Engineer: The target is an ArsR family DNA-binding transcriptional regulator from Pseudomonadota, possibly just one domain of it, and the binder is a nanobody.

Target sequence: MSFDAQRSLTGRQVDEAAGMFSALADPQRLRLLILLAGREASVTELAEAQGEKLSTVSVRLKVLHAARLVGRRREGKSILYHLADDHVLALVASAVEHACENH

Starting nanobody: QVQLQESGGGLVQAGGSLRLSCAASGRGIRLLGMGWYRQAPGKEREFVATITVTGSPYYADSVKGRFTISRDNAKNTVYLQMNSLKPEDTAVYYCAARTGFVPREGVRAESSYDYWGQGTQVTVSS

A model of the two together, with the target as the first chain:
Amino acid sequence: MSFDAQRSLTGRQVDEAAGMFSALADPQRLRLLILLAGREASVTELAEAQGEKLSTVSVRLKVLHAARLVGRRREGKSILYHLADDHVLALVASAVEHACENH
Amino acid sequence: QVQLQESGGGLVQAGGSLRLSCAASGRGIRLLGMGWYRQAPGKEREFVATITVTGSPYYADSVKGRFTISRDNAKNTVYLQMNSLKPEDTAVYYCAARTGFVPREGVRAESSYDYWGQGTQVTVSS
């Protein structure tokens, strides 16, 4: 870090980071991220894994997408959801691994 | 579907060193843990070391201080640096990988790993 430049986060940058944590705070949304940490998946696959309706899972994915935690790509006729990037993977993995530690 | 390919095995004298590598290939899959097991002739396969996607390492007591596990997530590759080798380290070394999170007590269990390599022979002569 340079001592001759003071850098501060903008209010928008702090708000965006807080929004990501808020989106993670729900266990059902976190479970979707955990599923996506290992592989990409369609809404149908995620709904089956959660034992829930497609509409319910779609709402959860909308929240995660708005928080920039997930992205999606087209593969043939399917839309596959994935973690947005390796930073999101690191965030989810750190939280889960910490929760699994012995103290 | 993930394919694991080990390399770096060979013959080395006691006290020597070897570095094993294991490269994973596959699309749409992220590896949340990668590790090494070994099997000597006539013995059960045993845990050697594992490393999580965040870089947290775990070792069998028999190799602590002598072996170091590391990974390169961009290359989907895990490494095992094996120093101060002993004849007792002679075995086929298998790379293993998992795509799911496991509790800490499960990181050493073979059942936690979904994918396995073909193995590479390490022979330590006296």

What is the site like?

Analyst: It spans parts of the target's helices, strands and loops, mixing nonpolar and charged residues. Every structure and binding outcome here is a computed prediction, with nothing measured in an assay. Numbering runs sequentially along each chain and follows no antibody scheme.

Engineer: I'll call the best design so far the parent. What does G28R do in the nanobody's CDR1?

Analyst: Predicted affinity decreases. Neither the starting nanobody nor this design can be placed reliably on the target, so there are no contacts to explain why.

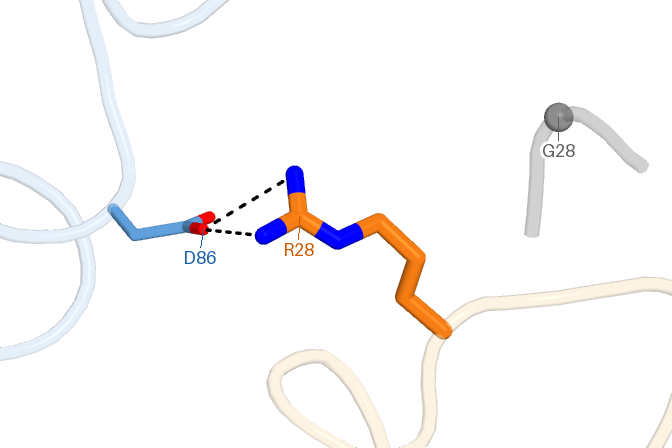
G28R near target Asp86, with the old binder laid onto the new pose, the old side chain gray, the new one orange and target residues blue. These views use one predicted model apiece and draw its polar contacts as dashes; only those that persist from model to model count as bonds in the text.

Engineer: What about T99N, in CDR3?

Analyst: It is expected to enhance affinity, and this design becomes the parent. With Thr99 the binder has no dependable placement, whereas now it settles with Asn99 against target Gly38. Glycine leaves the backbone accessible, which may suit a small polar amide.

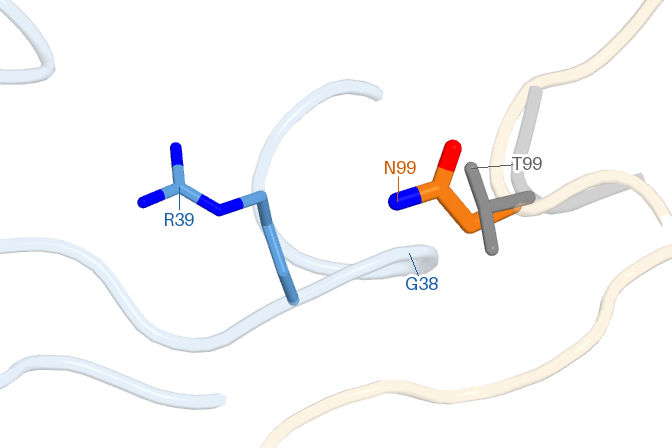
T99N beside target Gly38 and Arg39.

Engineer: How does G28R fare with Asn99 in the binder?

Analyst: Predicted affinity decreases sharply. The parent's Gly28 makes a backbone-to-backbone hydrogen bond with target Glu40, but with arginine the whole placement becomes uncertain. Glycine may allow a loop shape that arginine struggles to adopt in this setting.

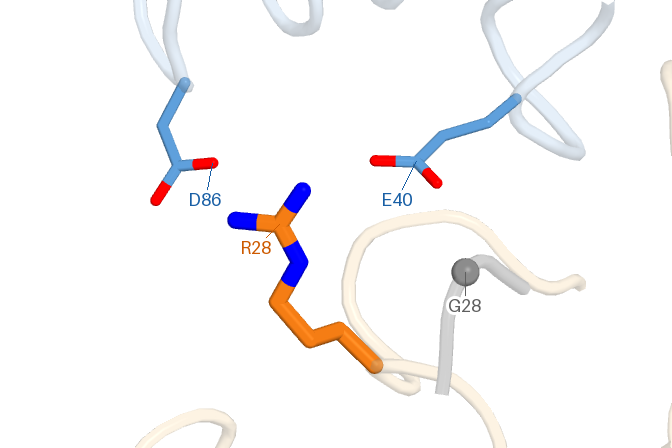
G28R laid onto the parent's pose, with target Glu40 and Asp86.

Engineer: And R104E, a charge reversal in CDR3?

Analyst: Predicted affinity increases, so the edit is kept. Binder Arg104 only grazes target Cys100. Glu104 forms a backbone-to-backbone hydrogen bond with that cysteine, rests against target Glu101 and hydrogen-bonds to the backbone of target Asn102. With no salt bridge involved, the benefit may lie in how the loop sits. Binder Phe101 also trades target Val92 for Glu97, while binder Leu32 and Asn99 lose their packing against target Gly38.

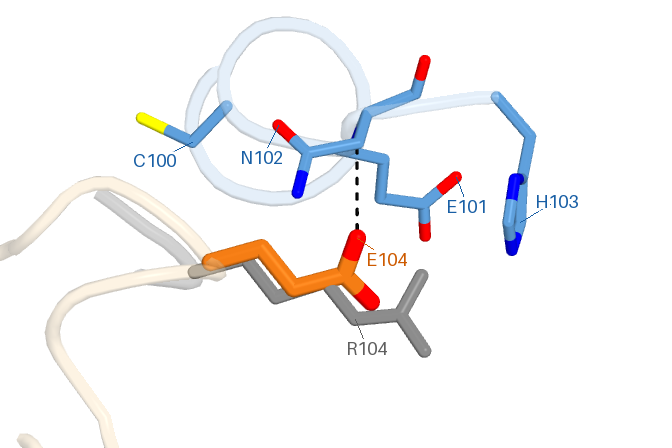
R104E with target Cys100, Glu101, Asn102 and His103.

Engineer: What does G28R do on this parent?

Analyst: It is expected to reduce affinity greatly. Binder Gly28 now just brushes target Gly38, Arg39 and Glu40, yet arginine leaves the nanobody without a credible placement. Such light contacts don't explain so large a loss.

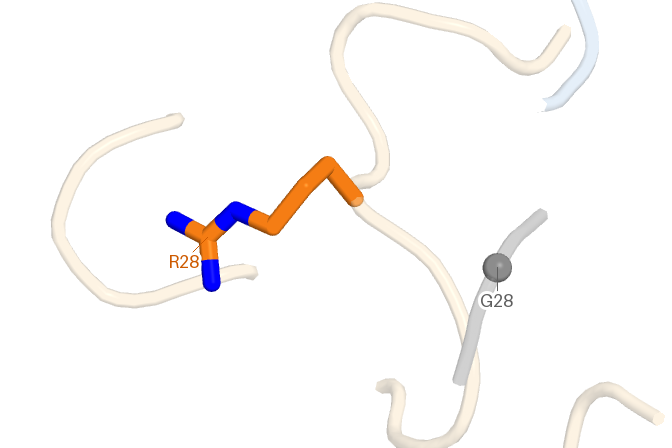
G28R laid onto the parent's pose, with no target residue near enough to draw.

Engineer: How about V53I, in CDR2?

Analyst: There is a large decrease in predicted affinity. Binder Val53 lightly touches target Leu89, Ala93 and Glu97, and with isoleucine no reliable complex emerges. There may be too little room against that helix for even one more carbon.

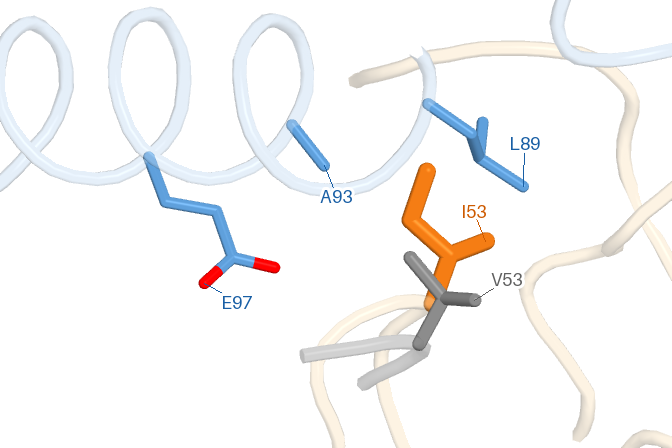
V53I with target Leu89, Ala93 and Glu97.

Engineer: What happens with R30T, in CDR1?

Analyst: Predicted affinity decreases steeply. Binder Arg30 hydrogen-bonds to the backbone of target Ala37, pairs backbone to backbone with target Gly38, and lies against both and target Leu89. With threonine the placement becomes unreliable. A short, branched side chain probably cannot cover the surface that arginine reaches.

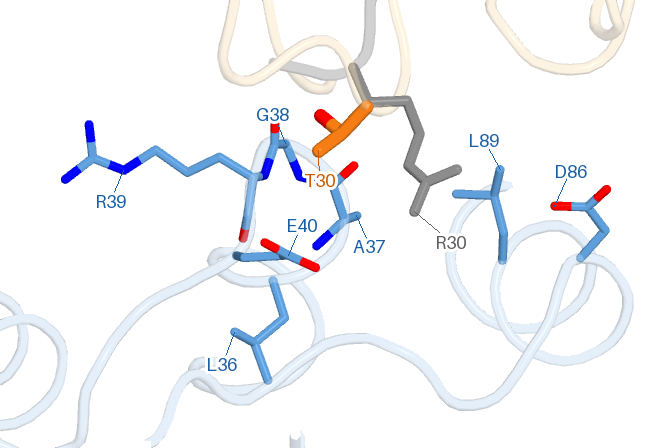
R30T laid onto the parent's pose, with target Leu36 through Glu40, Asp86 and Leu89.

Engineer: And F101L, in CDR3?

Analyst: That is expected to reduce affinity. Binder Phe101 sits on target Ile34, Ala37, Ala93, Val96 and Glu97, a mostly nonpolar patch. Leucine keeps most of these, exchanging Glu97 for Val92, but may fill the space less well than a broad ring. Binder Arg30 also stops packing against target Ala37, and binder Glu104 loses its backbone bond to target Cys100 and its packing with target Glu101.

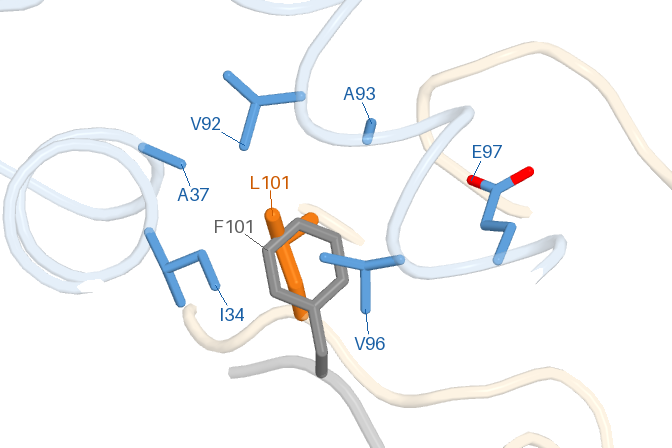
F101L with target Ile34, Ala37, Val92, Ala93, Val96 and Glu97.

Engineer: What do G28R and L31P do together in CDR1?

Analyst: The pair is expected to enhance affinity, and both edits carry forward. Where binder Gly28 only skims the target, Arg28 makes a backbone-to-backbone hydrogen bond with target Glu40, forms a salt bridge with target Glu45 and leans on target Leu80, despite the like charge of target Arg39 nearby. Binder Leu32 and Asn99 regain target Gly38, though binder Arg30 loses its packing against target Ala37.

Neither leucine nor proline at binder position 31 has a lasting target contact. Since G28R alone lowers predicted affinity on this same parent, proline may shape the loop so that arginine fits. No design shows what L31P does alone.

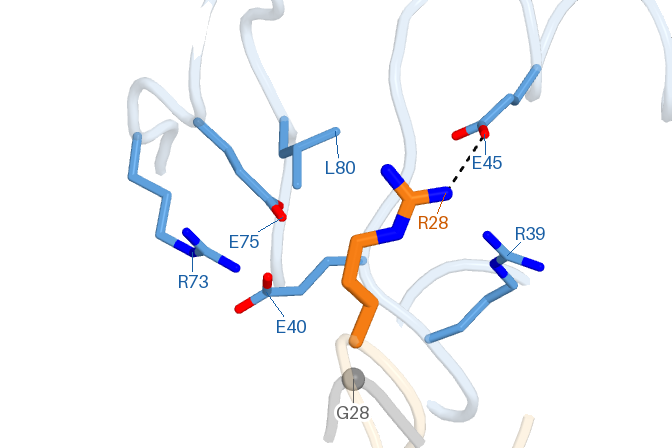
G28R with target Arg39, Glu40, Glu45, Arg73, Glu75 and Leu80.

Engineer: What about G106S, in CDR3?

Analyst: Predicted affinity is about unchanged, and the parent stays. Neither glycine nor serine here keeps in touch with the target. Binder Ile29 loses its packing against target Arg39, at no evident cost.

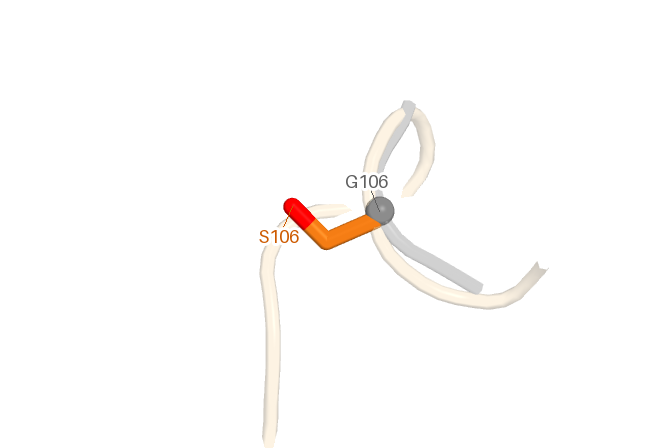
G106S, with no target residue close enough to draw.

Engineer: And T54I in CDR2 combined with F101I in CDR3?

Analyst: Together they are expected to reduce affinity greatly. Binder Thr54 rests on target Ala93 and Glu97 and hydrogen-bonds to the latter. Ile54 touches target Ser94 and Glu97 but has no hydroxyl for that bond. Binder Ile101 retains only target Ala93 and Val96 from the ring's patch, although binder Pro103 gains contact with target Cys100. Either edit could account for the loss.

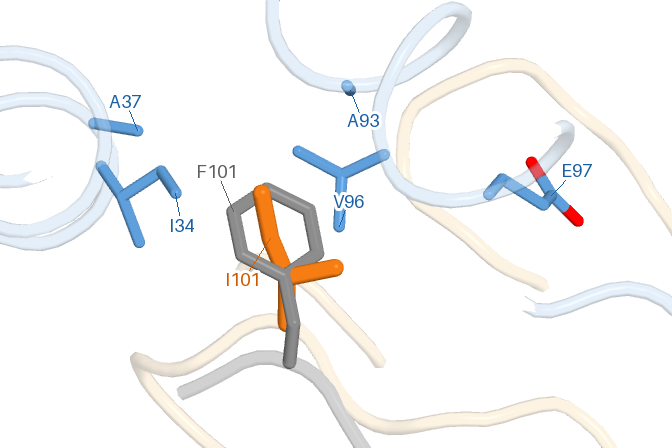
F101I with target Ile34, Ala37, Ala93, Val96 and Glu97.

Engineer: How does L32W fare, in CDR1?

Analyst: Predicted affinity decreases sharply. Binder Leu32 fits against target Ala37 and Gly38, while the tryptophan design has no trustworthy placement. Its large ring is probably too bulky so close to the target's backbone.

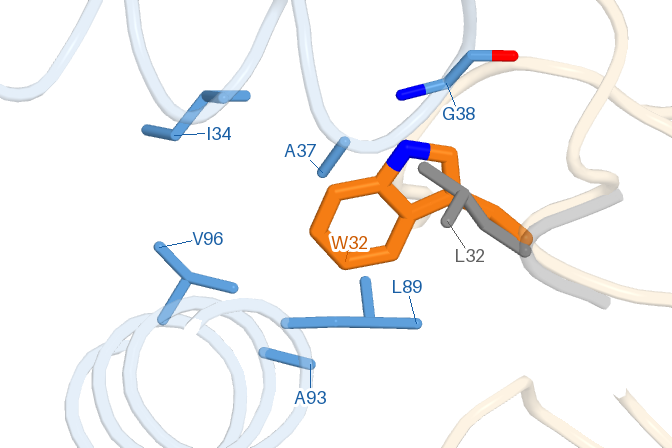
L32W with target Ile34, Ala37, Gly38, Leu89, Ala93 and Val96.

Engineer: What does G100S do, in CDR3?

Analyst: Predicted affinity increases, making this the new parent. Neither Gly100 nor Ser100 in the binder holds a steady target contact, but neighbouring Asn99 gains a hydrogen bond to the backbone of target Gly38. Serine is less flexible than glycine and may steady the loop in a shape that allows this bond.

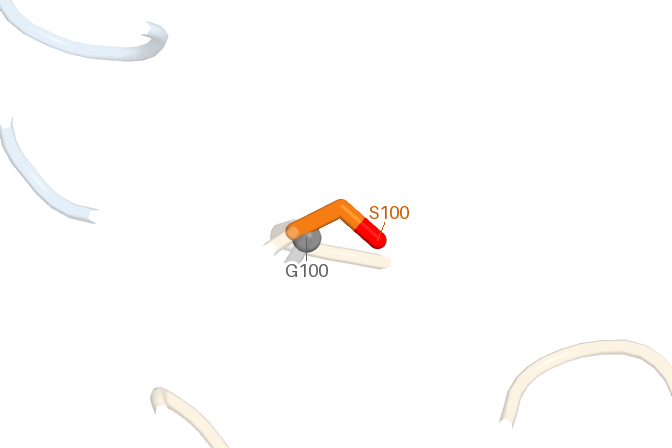
G100S, with no target residue near enough to show.

Engineer: And G106S on this parent?

Analyst: It is expected to leave affinity much the same, and it isn't kept. Binder position 106 still has no lasting target contact with either residue, which may be why the edit matters so little.

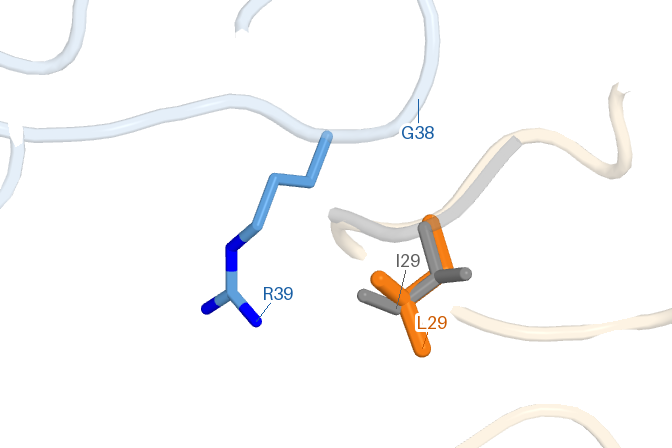
I29L beside target Gly38 and Arg39.

Engineer: What about I29L in CDR1 with V102Y in CDR3?

Analyst: The design shows a large decrease in predicted affinity. Binder Leu29 lies against target Arg39 as isoleucine does, and binder Tyr102 presses on target Cys100, which valine only grazes. However, binder Asn99 loses both its hydrogen bond and its packing with target Gly38, and binder Phe101 shifts from target Glu97 to Val92. CDR3 may be displaced, but the effects of the two edits can't be separated.

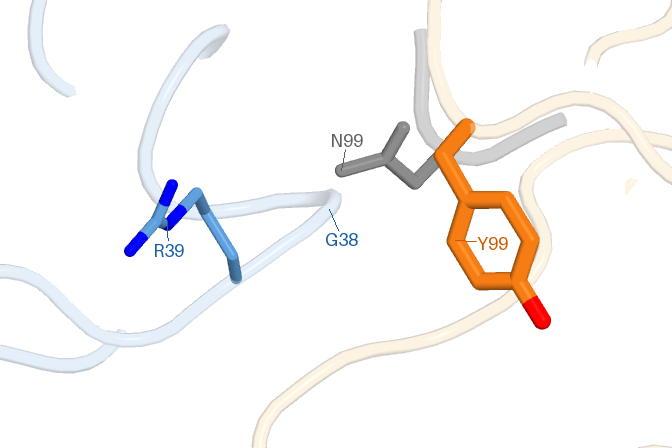
N99Y beside target Gly38 and Arg39.

Engineer: What happens with N99Y?

Analyst: It is expected to reduce affinity greatly. Binder Asn99 nestles against target Gly38 and bonds to its backbone, whereas tyrosine scarcely reaches it. Binder Arg30 loses its packing there too. The compact amide seems to fit this spot better than tyrosine's ring.

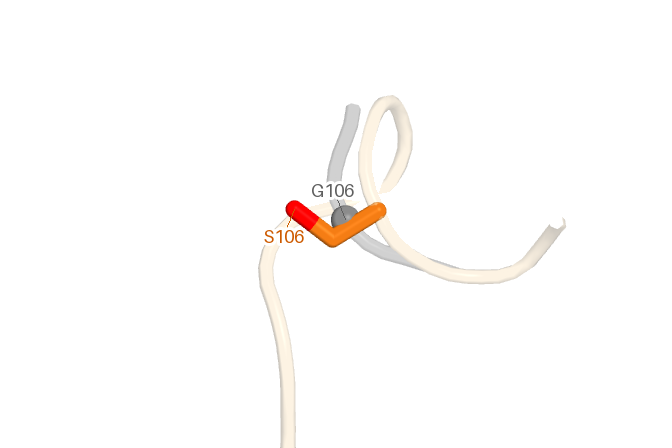
G106S, with no target residue within drawing range.

Engineer: How about T52P, in CDR2?

Analyst: Predicted affinity decreases steeply. Binder Thr52 touches and hydrogen-bonds to target Glu97, while proline, lacking a donor, makes no steady contact. Binder Thr54 also loses its bond to Glu97 and slides from target Ala93 to Leu89 and Ala90. Binder Arg30 stops packing against target Gly38, and binder Phe101 picks up target Val92. The paired threonine hydroxyls probably anchor CDR2 on the target's carboxylate.

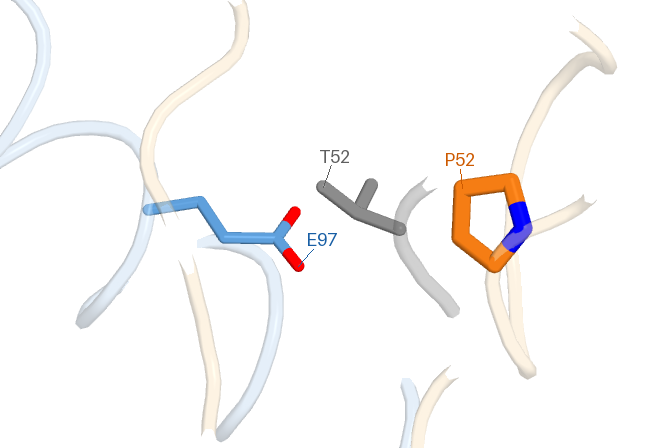
T52P with target Glu97.

Engineer: And N99W with E105Q, both in CDR3?

Analyst: They are expected to reduce affinity by a wide margin. Binder Trp99 keeps asparagine's packing and hydrogen bond with target Gly38. Binder position 105 stays peripheral, brushing target Glu101 and His103 in place of Asn102. The clear loss is at binder Glu104, which lets go of target Cys100, Glu101 and Asn102. Either edit might shift the loop that way.

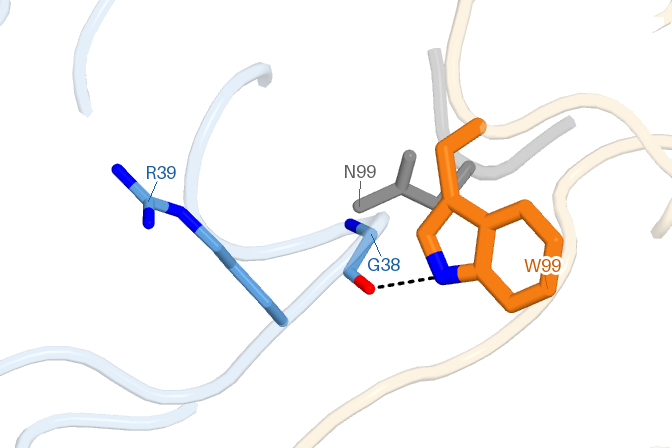
N99W beside target Gly38 and Arg39.

Engineer: What does I29V do, in CDR1?

Analyst: Predicted affinity holds about level, and the parent stays. Binder Ile29 rests against target Arg39, while the shorter valine only skims target Gly38 and Arg39. That packing appears to contribute little.

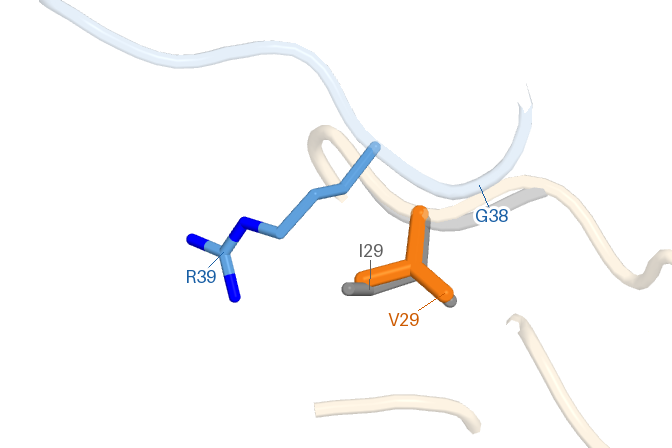
I29V beside target Gly38 and Arg39.

Engineer: Which design is best overall?

Analyst: The one carrying G28R, L31P, T99N, G100S and R104E. Its predicted affinity is far above the starting nanobody's, and its interface is modelled with confidence.

Its sequence is: QVQLQESGGGLVQAGGSLRLSCAASGRRIRPLGMGWYRQAPGKEREFVATITVTGSPYYADSVKGRFTISRDNAKNTVYLQMNSLKPEDTAVYYCAARNSFVPEEGVRAESSYDYWGQGTQVTVSS

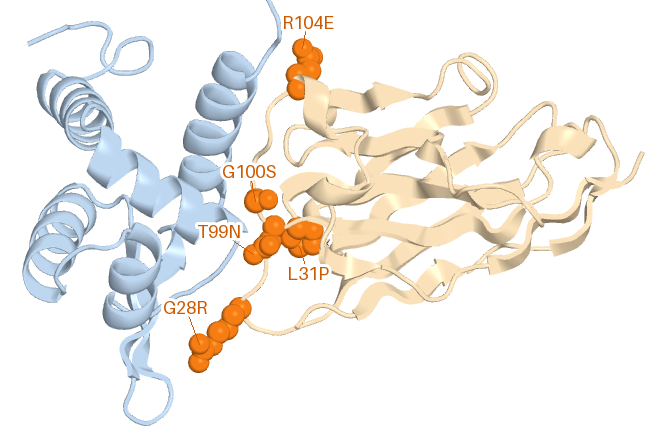
The whole final complex, with the target pale blue, the binder pale orange and side chains that differ from the start as orange spheres.

Engineer: So what does this target want from a binder?

Analyst: The predictions favor a close fit to the target's backbone around Ala37 and Gly38, supplied by the binder's long Arg30, medium-sized Leu32 and polar Asn99. They favor an aromatic ring, binder Phe101, on the patch around target Ile34, Ala93 and Val96, and small hydroxyl donors, binder Thr52 and Thr54, at target Glu97.

Binder Glu104 holds the target's backbone at Cys100 and Asn102. Positive side chains suit the target's acidic residues beside CDR1: in the final design, binder Arg27 forms a salt bridge with target Glu75, and binder Arg28 with target Glu45 and Glu75. Loop shape seems to matter as well, since the binder's Arg28 is favored only alongside Pro31, and its Ser100 helps without a steady contact.

The predictions tolerate valine at binder position 29 and serine at 106. They argue against extra bulk at binder positions 32 and 53, threonine at 30, proline at 52, tyrosine at 99, and trading the ring at 101 for a smaller aliphatic side chain.